# Editing a minibinder against an EfeO-type cupredoxin-like protein

The binder covers a surface built mostly of β-strands, with adjoining loops, on an EfeO-type cupredoxin-like domain-containing protein from Tumebacillus. Aromatic, aliphatic and charged side chains all line this face.

Target sequence: MNYRRCRNWLLGATVVLFAAALTAPDYVRAETQTYTHTAHIAEKKAEPKQEFWIVTNEIKSAAKDGVPEMEVYRWDPGFLVVQRGKPVALHFYGVKGKSHPFEIQGLGIKGDVQKGKVTTVTFTPDQAGTFPVVCLTHPTINQNGPMIGYLRVED

Starting 66-residue minibinder: MRRLEANGKVFEYSEYLDDGRPEAVTAYLNGKQAAIQLLDDDTARLLYFDEDGEPVIEDAPFRLLN

Predicted starting complex, target first:
Amino acid sequence: MNYRRCRNWLLGATVVLFAAALTAPDYVRAETQTYTHTAHIAEKKAEPKQEFWIVTNEIKSAAKDGVPEMEVYRWDPGFLVVQRGKPVALHFYGVKGKSHPFEIQGLGIKGDVQKGKVTTVTFTPDQAGTFPVVCLTHPTINQNGPMIGYLRVED
Amino acid sequence: MRRLEANGKVFEYSEYLDDGRPEAVTAYLNGKQAAIQLLDDDTARLLYFDEDGEPVIEDAPFRLLN
């Protein structure tokens, strides 16, 4: 048995950790990246895309009549309309809040929007409907939510 | 409609901008959806789509035209 097999044994515990840590790769995951540069050179485009920037924003209400000041996270824009059967790209950008793990419920889309970073989801919707965009850490008013937006897919 | 000029571009937006101003707003550049983030009193981060439809993030000095 050569020296390489002993070295591989020393790393074997790390491989076991990989097998235990990631168990949910079965849906479209958003890609997270940071853009700080202007992109001027366009590659070939096959078909028109329905593309949007969505920022994580915050709405504040002043204290009044015994109700304390409140801060609520929002997707901005909070409502988008796209056509079924055509490519969609949603570019989320983190402005407010450290992170926003999210789902687009009914479309099997999950991601996480981190402050100062871009998270992009791309898909072609095959069913019409209105699909909630939900931040999982801000579900109620007491947790700076509900942080819910809507994606309308139309025929 | 409110307007912001940065780097030779004019962005239009409709959100109110008083003391409770959100740090970022949805905007429009030549009718295309965009976003503006105010980084400080002098610099904005502009999120838009270029002439080829590619997403762009660009930091630039800005001026409010309202």
């Amino acid at each position: 048995m050569n020296y390489r097999r002993c070295r591989n044994w020393l790393l074997g515990a790390t491989v076991v950790l990989f097998a235990a840590a990631l168990t949910a790769p079965d849906y479209v995951r958003a890609e997270t990246q940071t853009y700080t540069h202007t992109a001027h050179i366009a590659e070939k485009k096959a078909e028109p895309k329905q593309e949007f920037w969505i920022v994580t924003n915050e709405i504040k209400s002043a204290a009044k009549d015994g109700v304390p000041e409140m801060e609520v996270y929002r997707w901005d824009p909070g409502f988008l309309v796209v056509q079924r059967g055509k490519p969609v790209a949603l570019h989320f950008y983190g402005v407010k809040g450290k992170s926003h793990p999210f789902e687009i419920q009914g479309l099997g889309i999950k991601g996480d929007v981190q402050k100062g970073k871009v998270t992009t989801v791309t898909f072609t919707p095959d069913q019409a409907g209105t699909f909630p965009v939900v931040c999982l850490t801000h579900p109620t008013i007491n947790q700076n939510g509900p942080m819910i937006g809507y994606l309308r897919v139309e025929d | 409609m409110r307007r912001l000029e940065a780097n030779g571009k004019v962005f239009e937006y409709s959100e109110y901008l008083d003391d409770g101003r959100p740090e970022a707003v949805t905007a429009y550049l030549n009718g295309k959806q965009a976003a503006i983030q105010l980084l400080d009193d002098d610099t904005a981060r502009l999120l838009y789509f270029d002439e080829d439809g590619e997403p762009v993030i660009e930091d630039a000095p800005f001026r409010l035209l309202n």

All structures and outcomes here are computed from models of the interface, not measured. Each candidate is made from, and compared with, the best design so far. Edits always refer to the binder, and target residues are marked as such.

## 1. What does p.Glu23Met/p.Thr26Ile/p.Glu58Ala do?

Prediction: The candidate is about as likely to bind, so the starting design stays. Loop residue 23 trades its salt bridge with target Lys96 for packing on target Asn57. Ile26 rests against target Asp76 and Pro77 but cannot make threonine's side-chain hydrogen bond, and Ala58 adds little. New packing may offset the lost polar bonds.

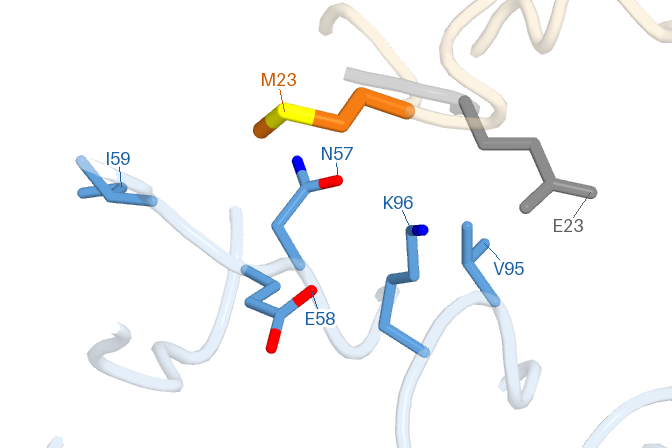
The p.Glu23Met edit near target Asn57 and Lys96, with the old side chain gray, the new one orange and target residues blue. These views use one predicted model apiece and draw its polar contacts as dashes; the description keeps to bonds found in a majority of the models.

## 2. How does p.Val25Ala/p.Leu47Met fare?

Prediction: Binding becomes more likely, and both edits are carried forward. In strand 5, Met47 keeps leucine's contacts with target Trp53 and Tyr93 and also reaches target Val55, as suits a longer, flexible, nonpolar chain. The binder shifts, bringing Ala25 against that valine and its backbone into a hydrogen bond with target Asp76. Either edit could be responsible.

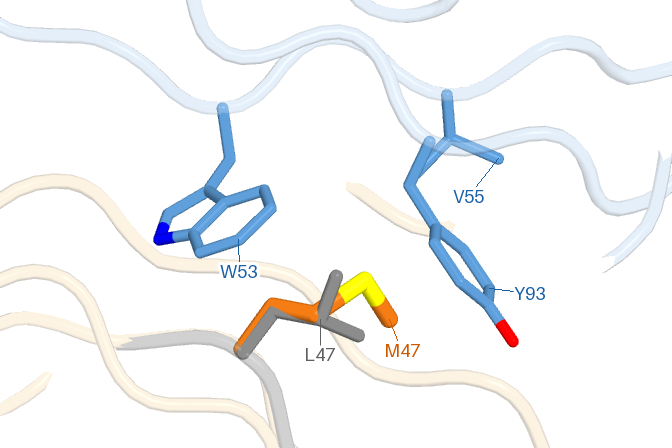
The p.Leu47Met edit beside target Trp53, Val55 and Tyr93.

## 3. What follows from p.Ala35Ser/p.Met47His?

Prediction: The model rates this candidate less likely to bind, and it is dropped. His47 still meets the target's aromatic rings but misses target Val55, while Ser35, like alanine, only grazes target Trp53 and Val55. Both edits bring polarity to a hydrophobic patch, which probably disfavors it.

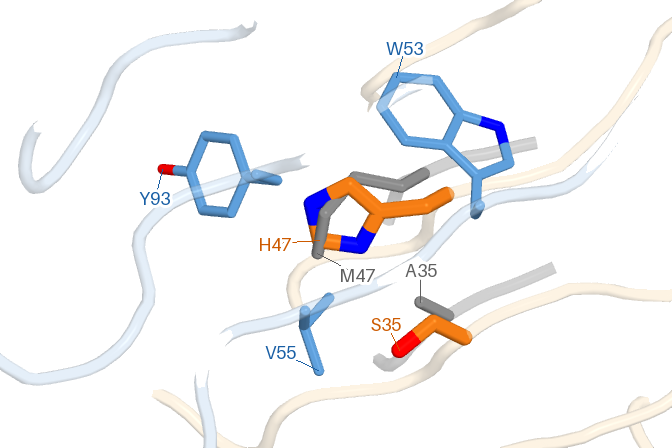
The p.Met47His and p.Ala35Ser edits with target Trp53, Val55 and Tyr93.

## 4. What is the effect of p.Lys32Arg/p.Gln37Glu?

Prediction: This pair is more likely to bind and becomes the best design so far. In strand 4, Arg32 just brushes target Glu51, and Glu37 lies against target Val95 as glutamine did. Binder Ala24 gains a backbone hydrogen bond to target Asn57 and packing on target Val95, while Ala25 loses its hold. These contacts do not clearly explain the gain.

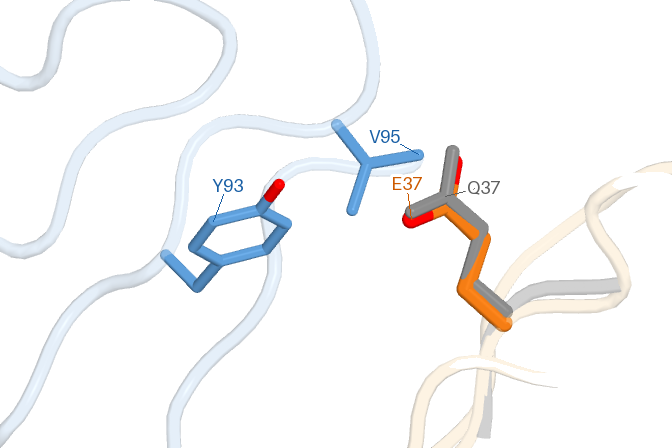
The p.Gln37Glu edit near target Tyr93 and Val95.

## 5. What happens with p.Gln33Glu/p.Glu37Tyr/p.Val56Ser?

Prediction: Binding is far less likely, so the edits are discarded. Gln33 packed on target Trp53 and hydrogen-bonded to its backbone; Glu33 keeps only the neighboring target Phe52. Glutamate lacks the amide's hydrogen-bond donor, which may matter here. Tyr37 extends to target Lys96, Ser56 remains marginal, and binder Ala24 loses its contacts as the pose moves.

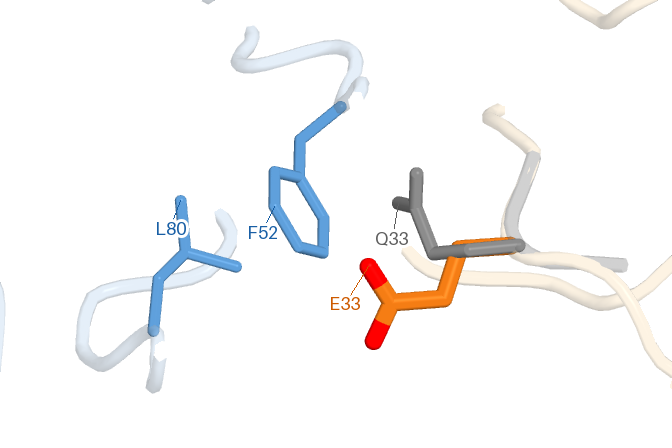
The p.Gln33Glu edit near target Phe52 and Leu80, with the old binder laid onto the new pose.

## 6. Where does p.Glu23Leu/p.Glu37Tyr lead?

Prediction: It leads to a design less likely to bind, which is set aside. Leu23 hardly reaches target Asn57. Tyr37 adds packing and a hydrogen bond with target Lys96, yet binder Ala24 again leaves target Asn57 and Val95. Both candidates with Tyr37 show this shift, so the bulky ring may be displacing the binder.

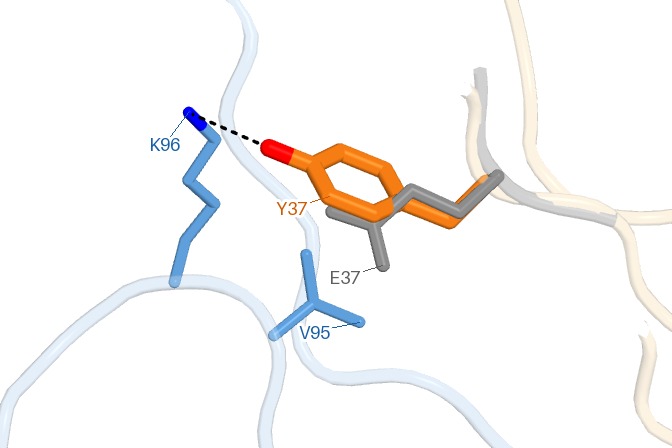
The p.Glu37Tyr edit beside target Val95 and Lys96, with the old binder laid onto the new pose.

## 7. What comes of p.Ile36Val/p.Arg45Val?

Prediction: The likelihood of binding is essentially unchanged, and the best design so far stands. Position 36 has no steady target contact either way. Val45 still leans on target Tyr93 without arginine's hydrogen bond, suggesting that this bond is dispensable.

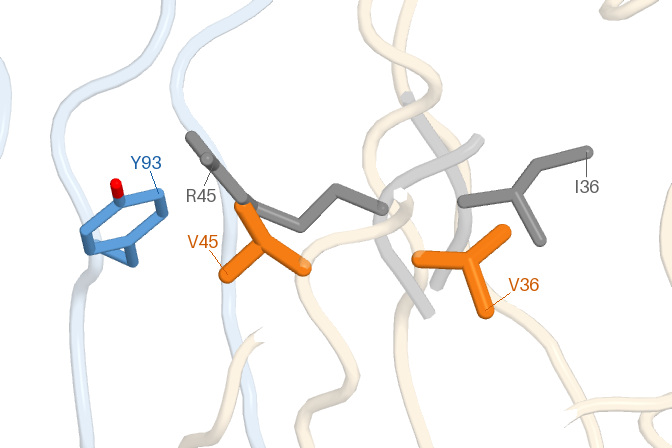
The p.Arg45Val and p.Ile36Val edits, with target Tyr93.

## 8. How does the model judge p.Glu15Asp/p.Ala25Leu?

Prediction: It finds the candidate less likely to bind, and neither edit is kept. The shorter Asp15 loses the loop's salt bridge to target Arg74. Leu25 packs on target Val55, Asn57 and Val95, but binder Ala24 loses its contacts and binder Gln33 leaves target Phe52. The larger side chain may gain its packing at the expense of other residues.

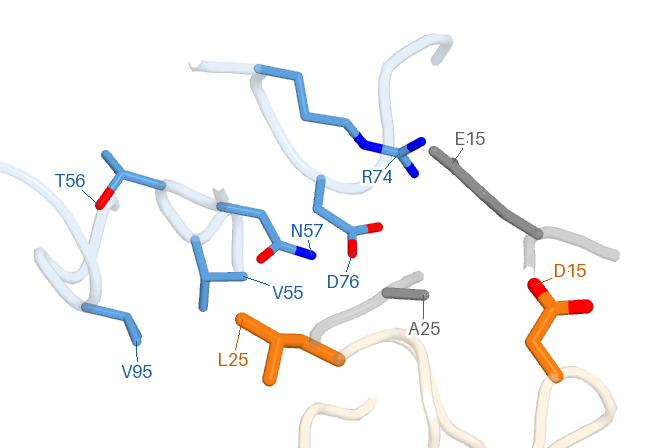
The p.Ala25Leu and p.Glu15Asp edits near target Val55, Asn57, Arg74 and Val95.

## 9. What does p.Gln33Ala/p.Phe49Val change?

Prediction: The chance of binding falls sharply, and the candidate is rejected. Phe49 spanned target Glu51, Phe52, Trp53 and His91, whereas valine reaches only the glutamate. Ala33 gives up both packing and hydrogen bonding with target Trp53. Shrinking both side chains probably leaves this aromatic patch poorly covered.

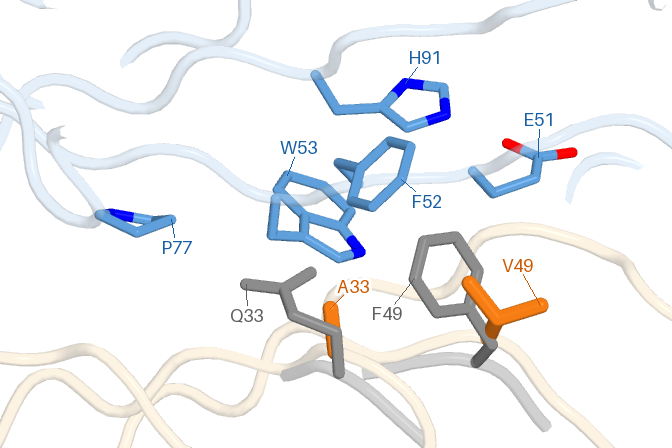
The p.Phe49Val and p.Gln33Ala edits around target Glu51, Phe52, Trp53 and His91.

## 10. How does p.Tyr48Ile/p.Val56His turn out?

Prediction: This candidate is much less likely to bind and goes no further. The model cannot place it reliably, so its contacts are unknown. Beforehand, Tyr48 hydrogen-bonded to target Trp53 through its backbone, and Val56 in strand 6 only skimmed that residue.

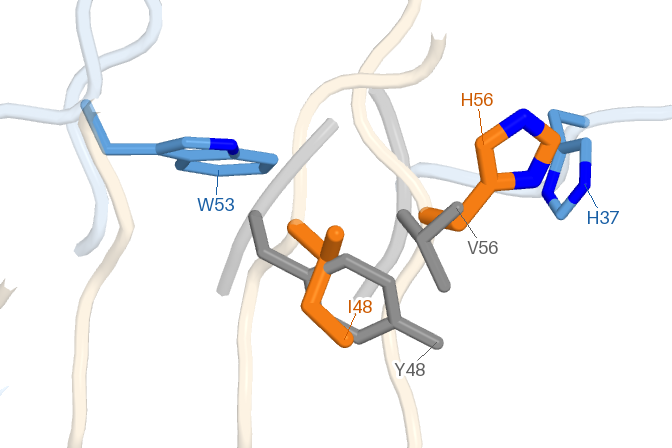
The p.Val56His and p.Tyr48Ile edits near target His37 and Trp53, with the variant laid onto the earlier design's pose.

## 11. What results from p.Glu15Trp/p.Tyr48Ile/p.Pro55Lys?

Prediction: The design is more likely to bind, and all three edits are carried forward. Trp15 replaces the salt bridge to target Arg74 with broad packing on target Asn57, Ile59 and Arg74, a plausible source of the gain. Lys55 covers target Trp53 and His91 as proline did, and binder Glu37 gains a hydrogen bond to target Tyr93. Ile48 preserves the backbone bond, which hints that His56 was the previous candidate's problem.

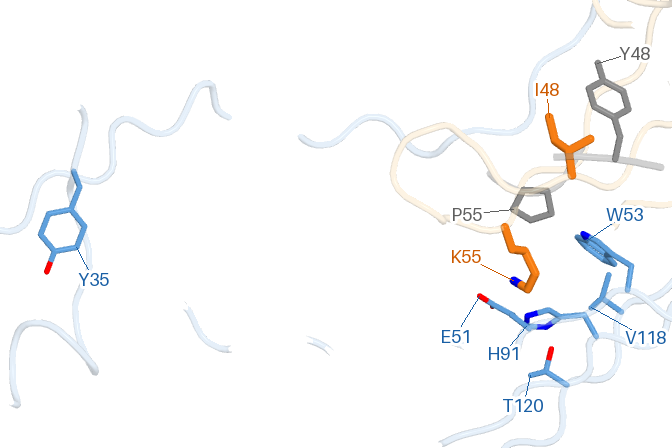
The p.Pro55Lys and p.Tyr48Ile edits near target Glu51, Trp53 and His91.

## 12. What does p.Trp15Glu/p.Thr26Val/p.Met47Val bring?

Prediction: Binding becomes far less likely, and the edits are dropped. No dependable pose emerges. The candidate removes the large ring at 15, the hydroxyl at 26 beside target Asp76, and methionine's reach across target Trp53, Val55 and Tyr93. Their separate costs cannot be told apart.

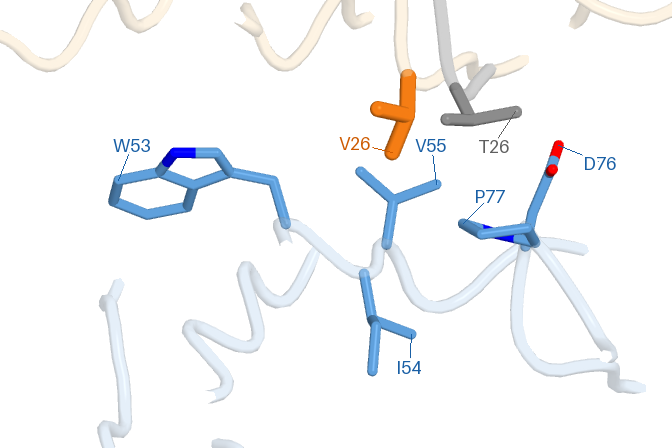
The p.Thr26Val edit near target Val55, Asp76 and Pro77.

## 13. What is the outcome of p.Met47Glu/p.Glu58Ile?

Prediction: A steep drop in the likelihood of binding rules this candidate out. Glu47 gains a backbone hydrogen bond to target Trp53 but loses target Val55, and its charge probably sits poorly between target Trp53 and Tyr93. Ile58 also forfeits the salt bridge that binder Glu58 makes with target Arg5 in the best design so far.

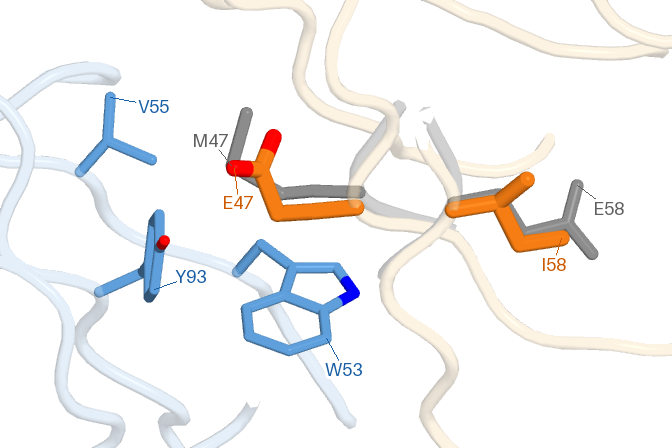
The p.Met47Glu and p.Glu58Ile edits, with target Trp53, Val55 and Tyr93 and the old binder laid onto the new pose.

## 14. How does p.Ala24Lys/p.Lys55Ser compare?

Prediction: It is less likely to bind and is not kept. In strand 3, Lys24 lies against target Asp76, abandoning alanine's backbone bond to target Asn57 and its packing on target Val95. Binder Trp15 loses its packing as the pose changes. Ser55 retains lysine's partners, so the long chain at 24 is the likelier cause.

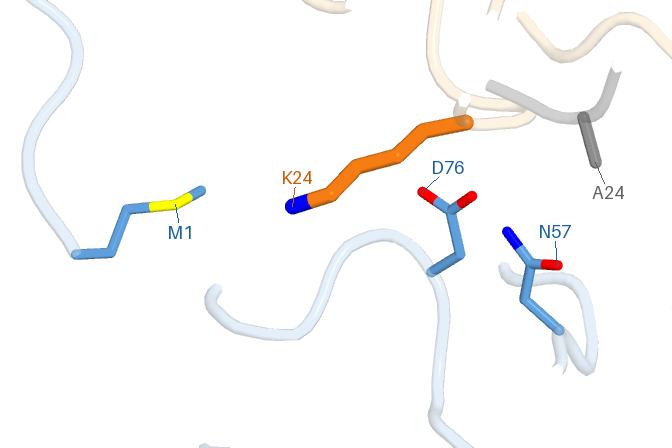
The p.Ala24Lys edit near target Asn57 and Asp76, with the old binder laid onto the new pose.

## 15. What happens under p.Met47Val/p.Ile48Tyr/p.Phe49Val?

Prediction: The model makes binding much less likely, and the best design so far remains. The complex is too uncertain to read contacts from. Tyr48 was tolerated earlier, so suspicion falls on the short valines, which replace side chains that covered target Trp53 and its neighbors.

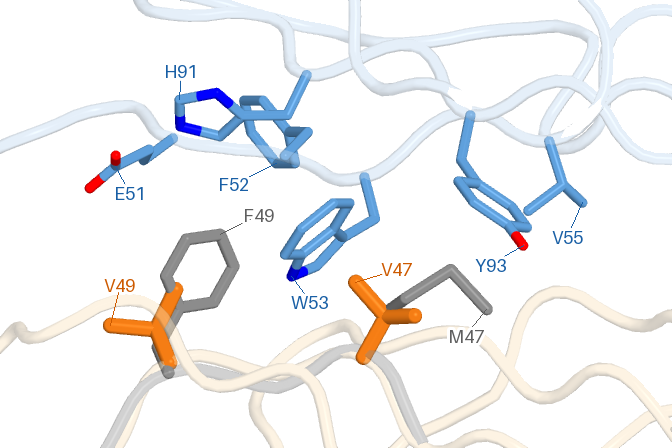
The p.Phe49Val and p.Met47Val edits near target Phe52, Trp53, Val55 and Tyr93, with the variant laid onto the earlier design's pose.

## 16. What difference does p.Met47Leu/p.Asp59Glu make?

Prediction: Binding is less likely, so the pair is left behind. Leu47 again touches target Trp53 and Tyr93 without reaching target Val55. Glu59 loses only faint contacts with target Tyr3 and Arg4. This supports a preference for methionine at 47, without isolating it.

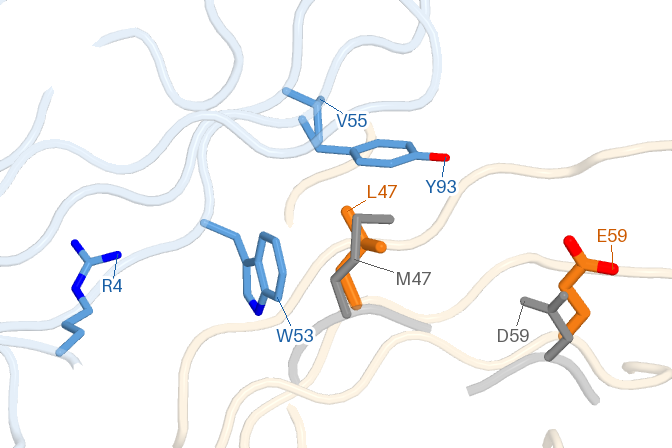
The p.Met47Leu and p.Asp59Glu edits, with target Arg4, Trp53, Val55 and Tyr93.

## 17. How does p.Glu23Arg/p.Ile57Val perform?

Prediction: This candidate is less likely to bind and is not adopted. Glu23 forms a salt bridge with target Lys96 in the best design so far, and Arg23 puts a like charge there instead. Val57 still packs on target Trp53, while binder Trp15 slips off target Asn57 and Ile59. Repulsion may drive that shift.

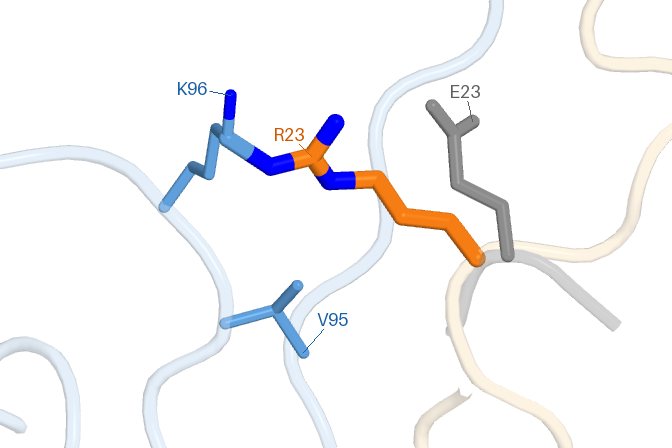
The p.Glu23Arg edit beside target Val95 and Lys96.

## What does this target want from a binder?

The best design overall is candidate 11, which carries p.Glu15Trp/p.Val25Ala/p.Lys32Arg/p.Gln37Glu/p.Leu47Met/p.Tyr48Ile/p.Pro55Lys. By the model, it is far more likely to bind than the starting design, and its interface is confidently predicted.

Final sequence: MRRLEANGKVFEYSWYLDDGRPEAATAYLNGRQAAIELLDDDTARLMIFDEDGEKVIEDAPFRLLN

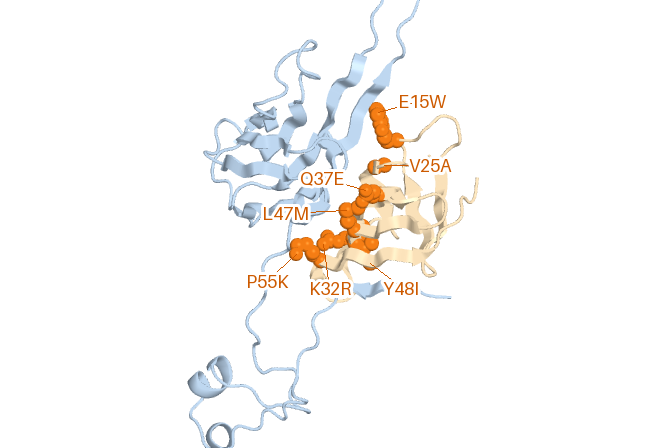
The whole final complex, with the target pale blue, the binder pale orange and side chains that differ from the start as orange spheres.

Because the edits came in groups, each positional preference is an inference. Above all, the predictions favor covering target Trp53 and its neighbors. That calls for a long, flexible, nonpolar Met47 that also reaches target Val55, an aromatic Phe49, and the amide of Gln33 for the target backbone. Binder position 48 contributes through its backbone and accepts tyrosine or isoleucine.

Around this core, the predictions favor a broad Trp15 against target Asn57, Ile59 and Arg74, and small residues at binder positions 24 and 25. Acidic side chains at binder positions 23 and 58 can pair with target Lys96 and Arg5, though an early candidate fares about as well without either. Binder positions 36 and 45 appear tolerant.

The predictions argue against short, polar or charged side chains at binder position 47, a small one at 49, and losing the amide at 33. They also disfavor bulk at 24, 25, 37 and probably 56, and a positive charge facing target Lys96.